# A nanobody against an N-acetyltransferase domain-containing protein

The binder covers an exposed β-strand and its flanking helices on an N-acetyltransferase domain-containing protein from the Microgenomates group. This surface offers backbone hydrogen bonds, hydrophobic patches and scattered charges.

Target sequence: MTSFESFKKQILDLLGELITEVNIKSKQPAKTSKGRKEQEKRFDELMKRADVQIFVAEEENRLLGVADLFILPLIRRGYYQGYLEDLVVTAGMRGKGIGSKLLSAIKTYCKDHNISVMKLNSGVYFPEAHRCYEKHGGVFTEKLFRFDL

Starting nanobody (VHH): QVQLQESGGGLVQAGGSLRLSCAASEHRFYDFLMGWFRQAPGKEREFVAAIDWTDGSTYYADSVKGRFTISRDNAKRTQYLQMSSLKPEDTAVYYCAASFSISGSVPGSKFHYWGQGTQVTVSS

This is the structural model for those sequences.
Amino acid sequence: MTSFESFKKQILDLLGELITEVNIKSKQPAKTSKGRKEQEKRFDELMKRADVQIFVAEEENRLLGVADLFILPLIRRGYYQGYLEDLVVTAGMRGKGIGSKLLSAIKTYCKDHNISVMKLNSGVYFPEAHRCYEKHGGVFTEKLFRFDL
Amino acid sequence: QVQLQESGGGLVQAGGSLRLSCAASEHRFYDFLMGWFRQAPGKEREFVAAIDWTDGSTYYADSVKGRFTISRDNAKRTQYLQMSSLKPEDTAVYYCAASFSISGSVPGSKFHYWGQGTQVTVSS
Repeated sequence: MTSFESFKKQILDLLGELITEVNIKSKQPAKTSKGRKEQEKRFDELMKRADVQIFVAEEENRLLGVADLFILPLIRRGYYQGYLEDLVVTAGMRGKGIGSKLLSAIKTYCKDHNISVMKLNSGVYFPEAHRCYEKHGGVFTEKLFRFDL
Repeated sequence: QVQLQESGGGLVQAGGSLRLSCAASEHRFYDFLMGWFRQAPGKEREFVAAIDWTDGSTYYADSVKGRFTISRDNAKRTQYLQMSSLKPEDTAVYYCAASFSISGSVPGSKFHYWGQGTQVTVSS
């Protein structure tokens, strides 16, 4: 049985793949991330929250994909919104339906937990990801604005 | 830590019915698959049934197809195994199990957490 600590390490490794891809495809200087030790602290904090759900895909103790969903109470609407912060499938396993399976599970979770809408932002340089979201009923609706503080 | 708690085992006559229940504690990983295994004295633990929590798909060992039905209640975080037309050969300790990852391979799904087991005895 894969230990919880082994999954933590692999999740962080997968998220590192996403960071690297974003930096390369954005064609901008690499953004500074906190070190691995701080990332582990954030993961430990996340595991104690009641408003987060993690979804993983694996094969023979190797994680192939991970997603983390944050659940937000919306004052204006009076309902809960899911925010999909990360969804990553390891580069060698893309195009094999893993992302679709993860996304389907997230949608089922939302329906089962009275989460009325799920949102995410996806970088403009990821057309394969955009197509996957659209295939699953996602609709582009808003611009994302970022303030570096 | 996930905890799985089985209930509903007991003694029943051949041809009878019994319903097993398995309640799961909350945790931060989404459970994709839940199921049941059984182990008779002197035999290896064997797969009985499983249910995919995302779409409700069910899987059964050939030895129980048509007699056992697995189902779920999401609100109670509980799965059920309805056993009908029970045979003495179904006598075993039944274990609840859960998997919190999507397997890339079908159907050799891996289970990460196990219950303590509940005894089912079918008398002739």

Numbering is sequential along each chain and follows no antibody scheme. All structures and binding effects are evaluated by computation, and none is measured.

## CDR1 and CDR3 along the strand

The first mutant carries p.Tyr30Val. In CDR1, Tyr30 rests against target Gln53, Phe55, Ala105 and Tyr109, and pairs its backbone with target Ile54. The predicted affinity trails that of the parent sequence, the best design so far, by a wide margin. No reliable binding pose emerges, suggesting that valine is too short to bridge strand and helix.

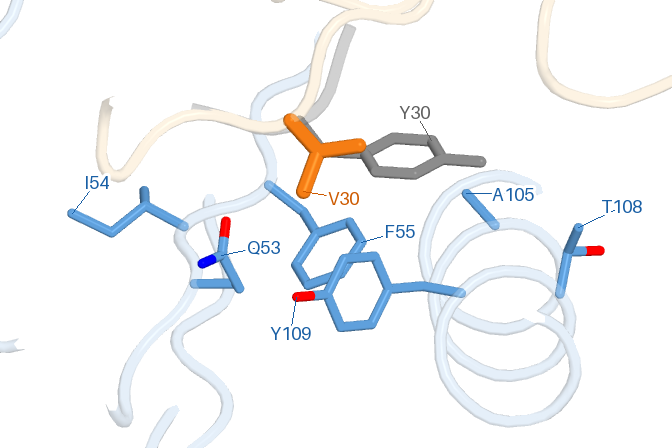
Binder p.Tyr30Val, with the old side chain gray, the new one orange, and target residues including Phe55 and Tyr109 blue. Each close-up shows one of several predicted models, with close polar atoms joined by dashes; some don't hold up in repeat predictions, and the text doesn't count them.

The mutation p.Ile102Leu alters a CDR3 residue that touches target Ala57, Lys101 and Leu102 and pairs with the backbone of target Val56 and Glu58. In its presence, modelled binding appears enhanced, and this mutant becomes the parent sequence. Leucine keeps the same partners, so the contacts do not explain the gain; branching farther from the backbone may fit more comfortably.

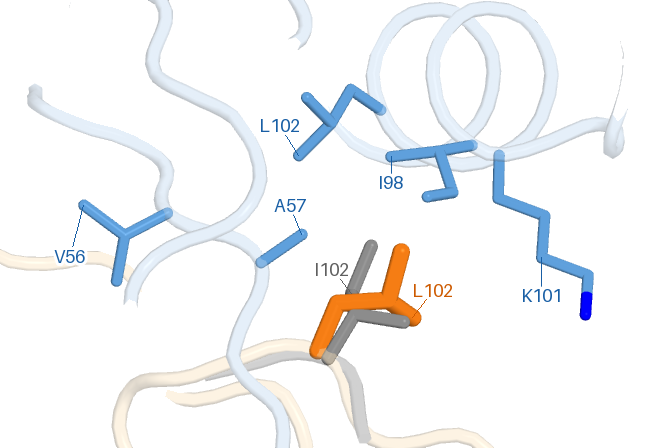
Binder p.Ile102Leu beside target Ala57, Lys101 and Leu102.

In p.Phe100Leu/p.Leu102Ile/p.Lys110Glu, binder position 102 reverts and two other CDR3 residues change: Phe100, which lies against target Phe4 and Phe7, and Lys110, which forms a salt bridge with target Glu58 and a hydrogen bond with target Asn61. Following these mutations, the nanobody is predicted to bind far more weakly. Binder Leu100 touches target Phe7 and Val56, binder Ile102 lacks the backbone pairing, and binder Glu110 sits near target Glu58. Charge repulsion plausibly contributes, though it is not isolated.

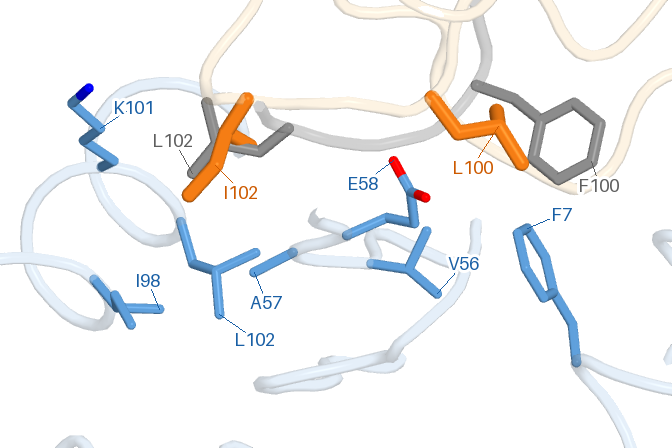
Binder p.Phe100Leu/p.Leu102Ile near target Phe7, Val56 and Ala57.

The mutation p.Arg28Trp replaces a CDR1 arginine that lies along target Met47, Arg49 and Ala50 and hydrogen-bonds to the target backbone at Arg49, Ala50 and Val52. It is expected to lower affinity sharply. The model finds no convincing complex, perhaps because a broad, rigid indole cannot fit against this target loop.

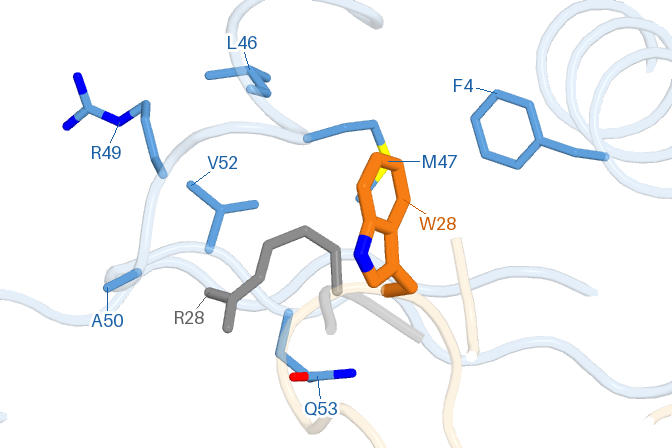
Binder p.Arg28Trp beside target Met47, Arg49 and Val52.

## CDR1 and CDR2 between loop and helix

The next change is p.Arg28Asn/p.Asp31Pro/p.Thr54Val. Besides the same arginine, it replaces binder Asp31, which has no lasting target contact, and CDR2 Thr54, which touches target Ala105 and bonds through its backbone to target Thr108. The predicted hold on the target is tighter, and all three mutations carry forward. Binder Asn28 keeps hydrogen bonds to target Arg49 and Val52, while binder Val54 meets target Ser104 and Ala105. The proline makes no lasting contact. Loop stiffening or better nonpolar packing could help, but no single mutation can be credited.

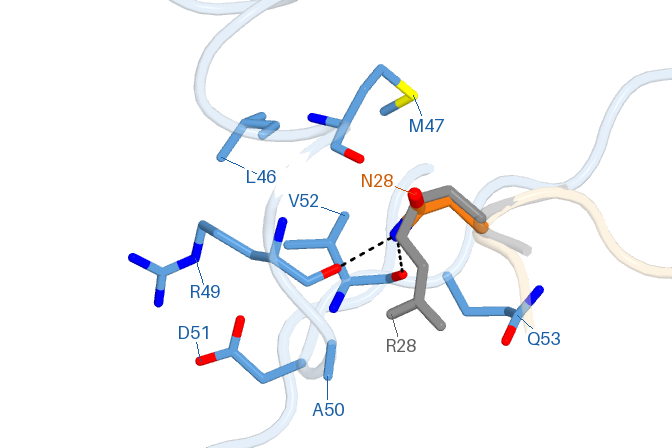
Binder p.Arg28Asn beside target Met47, Arg49 and Val52.

The mutant p.Tyr30Phe/p.Trp53Arg/p.Gly108Pro alters the tyrosine lying on target Phe55 and Tyr109, a tryptophan that only grazes target Thr108, and a glycine without persistent contacts. If these mutations are made, the nanobody is expected to bind about equally well, so the parent sequence stays. Binder Phe30 keeps the tyrosine's partners and adds target Thr108, while the other two sites remain peripheral. The ring probably matters more than its hydroxyl, although opposing effects could cancel.

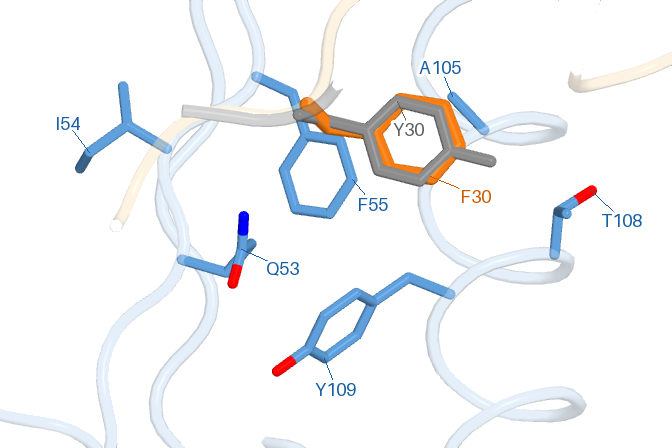
Binder p.Tyr30Phe among target Phe55, Ala105, Thr108 and Tyr109.

## The hydrophobic flanks of the strand

In p.Tyr30Phe/p.Phe100His/p.Leu102Ile, the same tyrosine changes along with binder Phe100, now against target Phe4, and binder Leu102, now against target Ala57 and Lys101. The computed affinity falls short of that of the parent sequence. Binder Phe30 preserves its contacts, and binder His100 reaches target Phe7, Val56 and the Glu58 backbone. Binder Ile102 lacks the backbone bond to target Val56, a possible source of the loss.

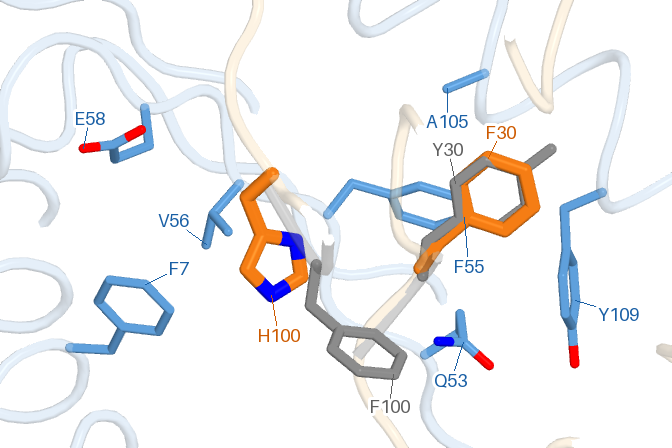
Binder p.Tyr30Phe/p.Phe100His with target Phe7, Phe55, Glu58 and Tyr109.

The single mutation p.Leu102Ile replaces the leucine whose backbone pairs with target Val56 and Glu58. With it, modelled binding appears diminished. Isoleucine trades contact with target Lys101 for Ile98 and again loses the bond to target Val56. Branching next to the backbone may hinder close seating on the strand, which agrees with the earlier gain from leucine.

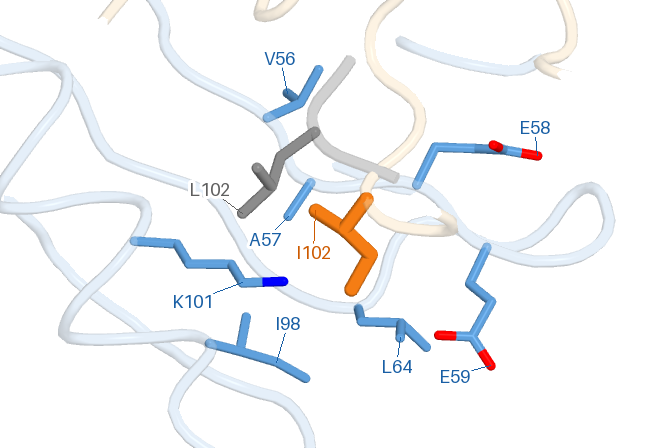
Binder p.Leu102Ile near target Val56, Ala57, Ile98 and Lys101.

The combination p.Tyr30Phe/p.Phe32Trp/p.Phe100His brings in binder Phe32, which shares target Phe55 and Ala105 with binder Tyr30. Following these mutations, the nanobody binds more weakly in the model. Binder Trp32 hydrogen-bonds to the target Val56 backbone and contacts target Val56, Lys101, Leu102 and Ala105, while binder His100 touches target Phe7. These broader contacts offer no clear explanation for the decline.

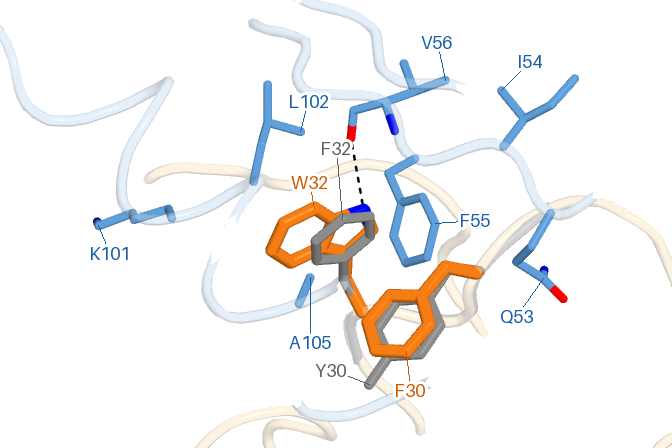
Binder p.Tyr30Phe/p.Phe32Trp with target Phe55, Val56 and Lys101.

The related p.Tyr30Phe/p.Phe32Trp/p.Leu102Ile changes both CDR1 rings on target Phe55 and the leucine on target Ala57. It is expected to reduce affinity. Binder Trp32 again reaches the helix, while binder Ile102 again lacks the bond to target Val56. Isoleucine is unfavorable alone and probably contributes here.

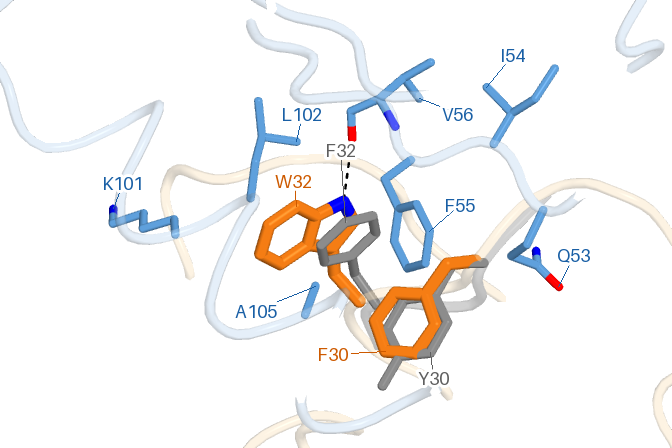
Binder p.Tyr30Phe/p.Phe32Trp near target Val56, Leu102 and Ala105.

The next change, p.Phe32Trp/p.Trp53Arg/p.Phe100His, replaces the phenylalanine on target Phe55 and Ala105, the tryptophan skimming target Thr108, and the phenylalanine on target Phe4. The computed effect is a tighter hold, and this mutant becomes the parent sequence. Binder Trp32 spans target Val56, Ala57, Lys101, Leu102 and Ala105. Binder His100 touches target Phe7 and Val56 and pairs with the target Glu58 backbone, and CDR2 Asp52 and Asp55 gain salt bridges to target Lys101.

Binder Arg53 itself hardly reaches the target, so any benefit is probably indirect. Because the same Trp32 and His100 fare worse in a binder carrying Phe30 and Trp53, the gain seems to depend on keeping the tyrosine, adding the arginine, or both.

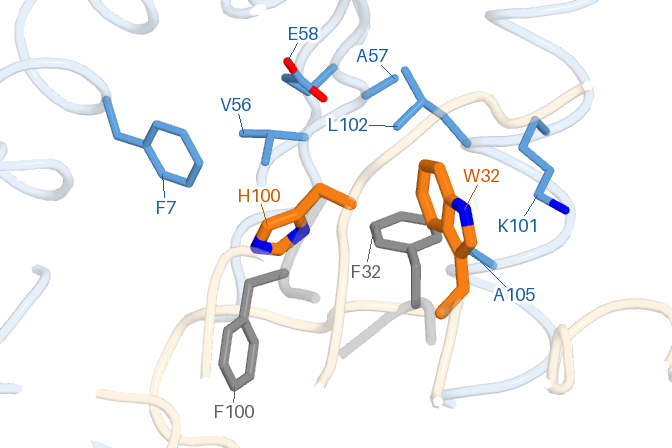
Binder p.Phe32Trp/p.Phe100His with target Phe7, Val56, Glu58 and Lys101.

## The ends of the strand and the adjoining helix

The mutation p.Asn28Val removes the amide that bonds to the backbone of target Arg49 and Val52. If it is made, the nanobody is predicted to bind about as well, and the parent sequence keeps asparagine. Valine contacts target Met47 and Ile54 and retains backbone pairing with the latter, so nonpolar packing may offset the lost hydrogen bonds.

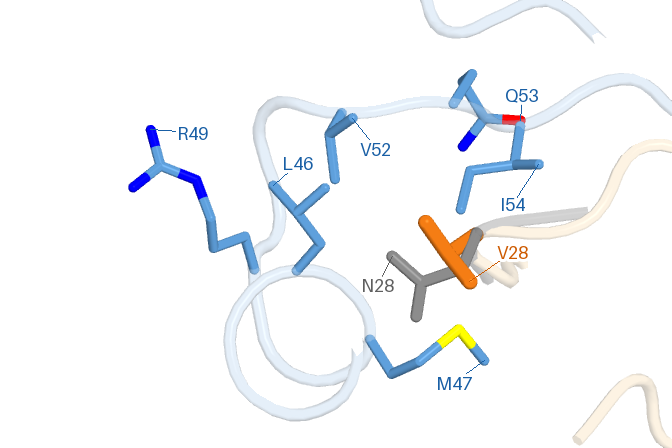
Binder p.Asn28Val beside target Met47, Val52 and Ile54.

With p.His100Leu, an aliphatic side chain replaces the ring against target Phe7 and Val56. The predicted affinity lies far below that of the parent sequence. Leucine touches both residues but loses the backbone bond to target Glu58. Binder Trp32 also loses packing on the strand, and binder Asp52 its salt bridge. A flat ring may seat CDR3 in a way that supports neighboring contacts.

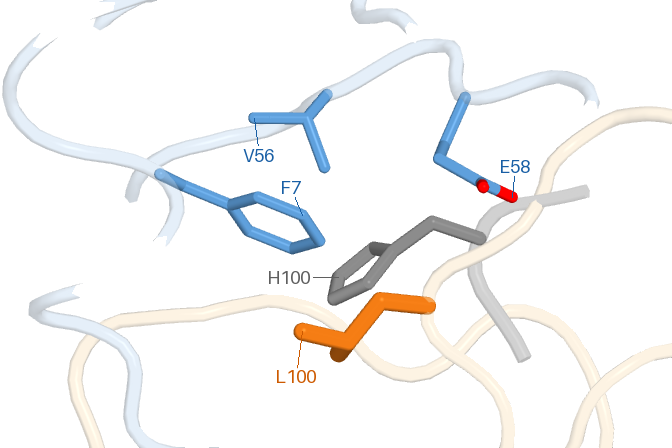
Binder p.His100Leu with target Phe7, Val56 and Glu58.

The mutant p.Glu26Gly/p.Tyr30Ala/p.Ser101Thr changes a glutamate whose backbone bonds to target Gln53, the tyrosine on target Phe55, Ala105 and Tyr109, and a serine that just brushes target Glu58. In its presence, modelled binding appears greatly diminished, with no dependable docked arrangement. Losing the ring is a likely cause, given the result with valine, though the other mutations may contribute.

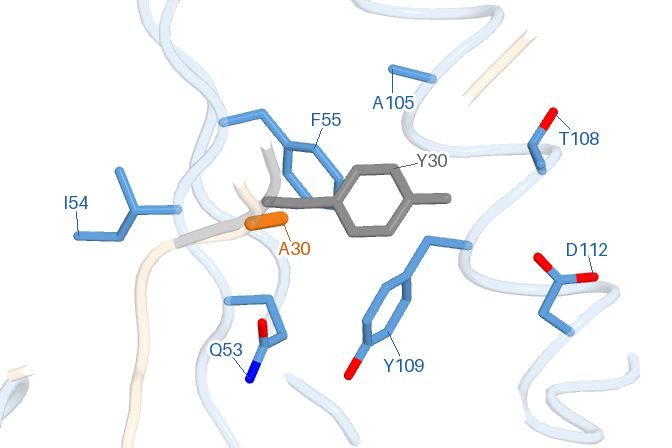
Binder p.Tyr30Ala among target Phe55, Ala105 and Tyr109.

In p.Asp52Glu/p.His100Lys/p.Ser101Leu, the affected residues are an aspartate paired with target Lys101, the histidine on target Phe7 and Val56, and the serine near target Glu58. Following these mutations, the nanobody is predicted to bind much more weakly. The model cannot place it with confidence. Lysine may suit the hydrophobic patch poorly, or the longer side chains may crowd the interface; these effects cannot be separated.

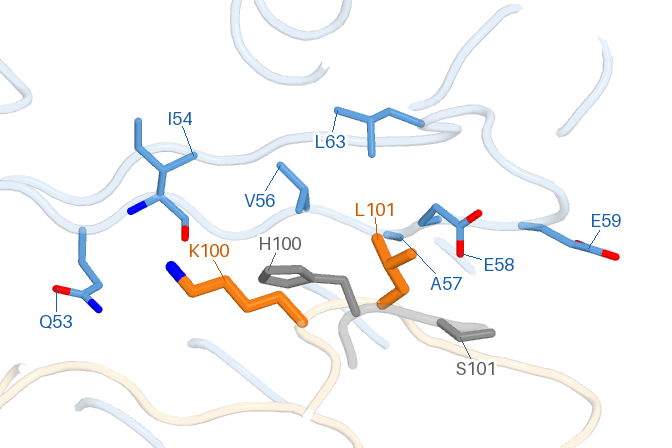
Binder p.His100Lys/p.Ser101Leu, laid onto the earlier design's pose, near target Val56, Ala57 and Glu58.

The mutation p.Val54Gly removes the CDR2 side chain resting on target Ser104 and Ala105. It is expected to lower affinity steeply. The glycine backbone bonds to target Thr108, and binder Arg72 gains a salt bridge with target Asp112. However, binder Tyr30 leaves target Ala105, and binder Asp55 parts from target Lys101. Valine, like the original threonine, probably supplies packing and restraint that glycine cannot.

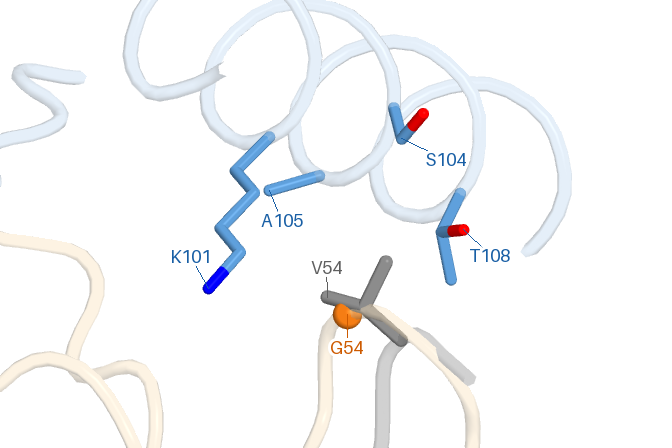
Binder p.Val54Gly beside target Ser104, Ala105 and Thr108.

## The whole interface

The best design carries p.Arg28Asn/p.Asp31Pro/p.Phe32Trp/p.Trp53Arg/p.Thr54Val/p.Phe100His/p.Ile102Leu. It is predicted to bind far better than the starting nanobody, with a confidently modelled interface.

Final sequence: QVQLQESGGGLVQAGGSLRLSCAASEHNFYPWLMGWFRQAPGKEREFVAAIDRVDGSTYYADSVKGRFTISRDNAKRTQYLQMSSLKPEDTAVYYCAASHSLSGSVPGSKFHYWGQGTQVTVSS

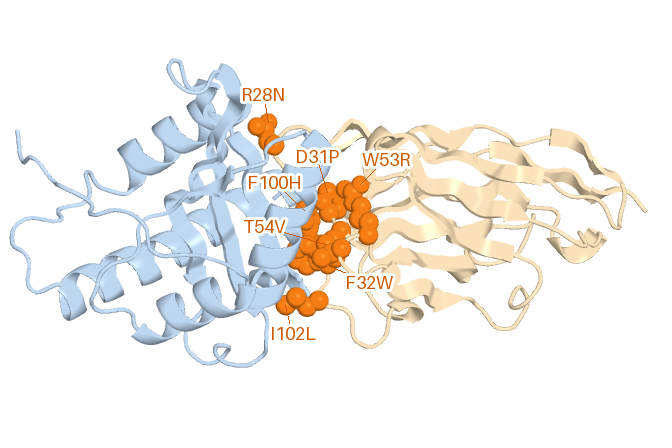
The final complex, with the target pale blue, the binder pale orange, and side chains that differ from the start as orange spheres.

The predictions favor a binder that pairs its backbone with the target strand at Ile54 and Glu58 and covers the hydrophobic surface on both sides. On one side, binder Phe29 and a ring at position 100, here histidine, meet target Phe7. On the other, the model favors an aromatic residue at binder position 30, leucine at 102, and a small branched side chain such as valine at 54. Binder Trp32 is favored only in combination with Tyr30, Arg53 and His100. Around this core, the favored design places acidic CDR2 residues by target Lys101 and keeps binder Lys110.

Binder position 28 accepts arginine, asparagine or valine, but the predictions argue against tryptophan there. They also disfavor small residues at binder position 30, glycine at 54, leucine at 100, isoleucine at 102 and, less certainly, a negative charge beside target Glu58.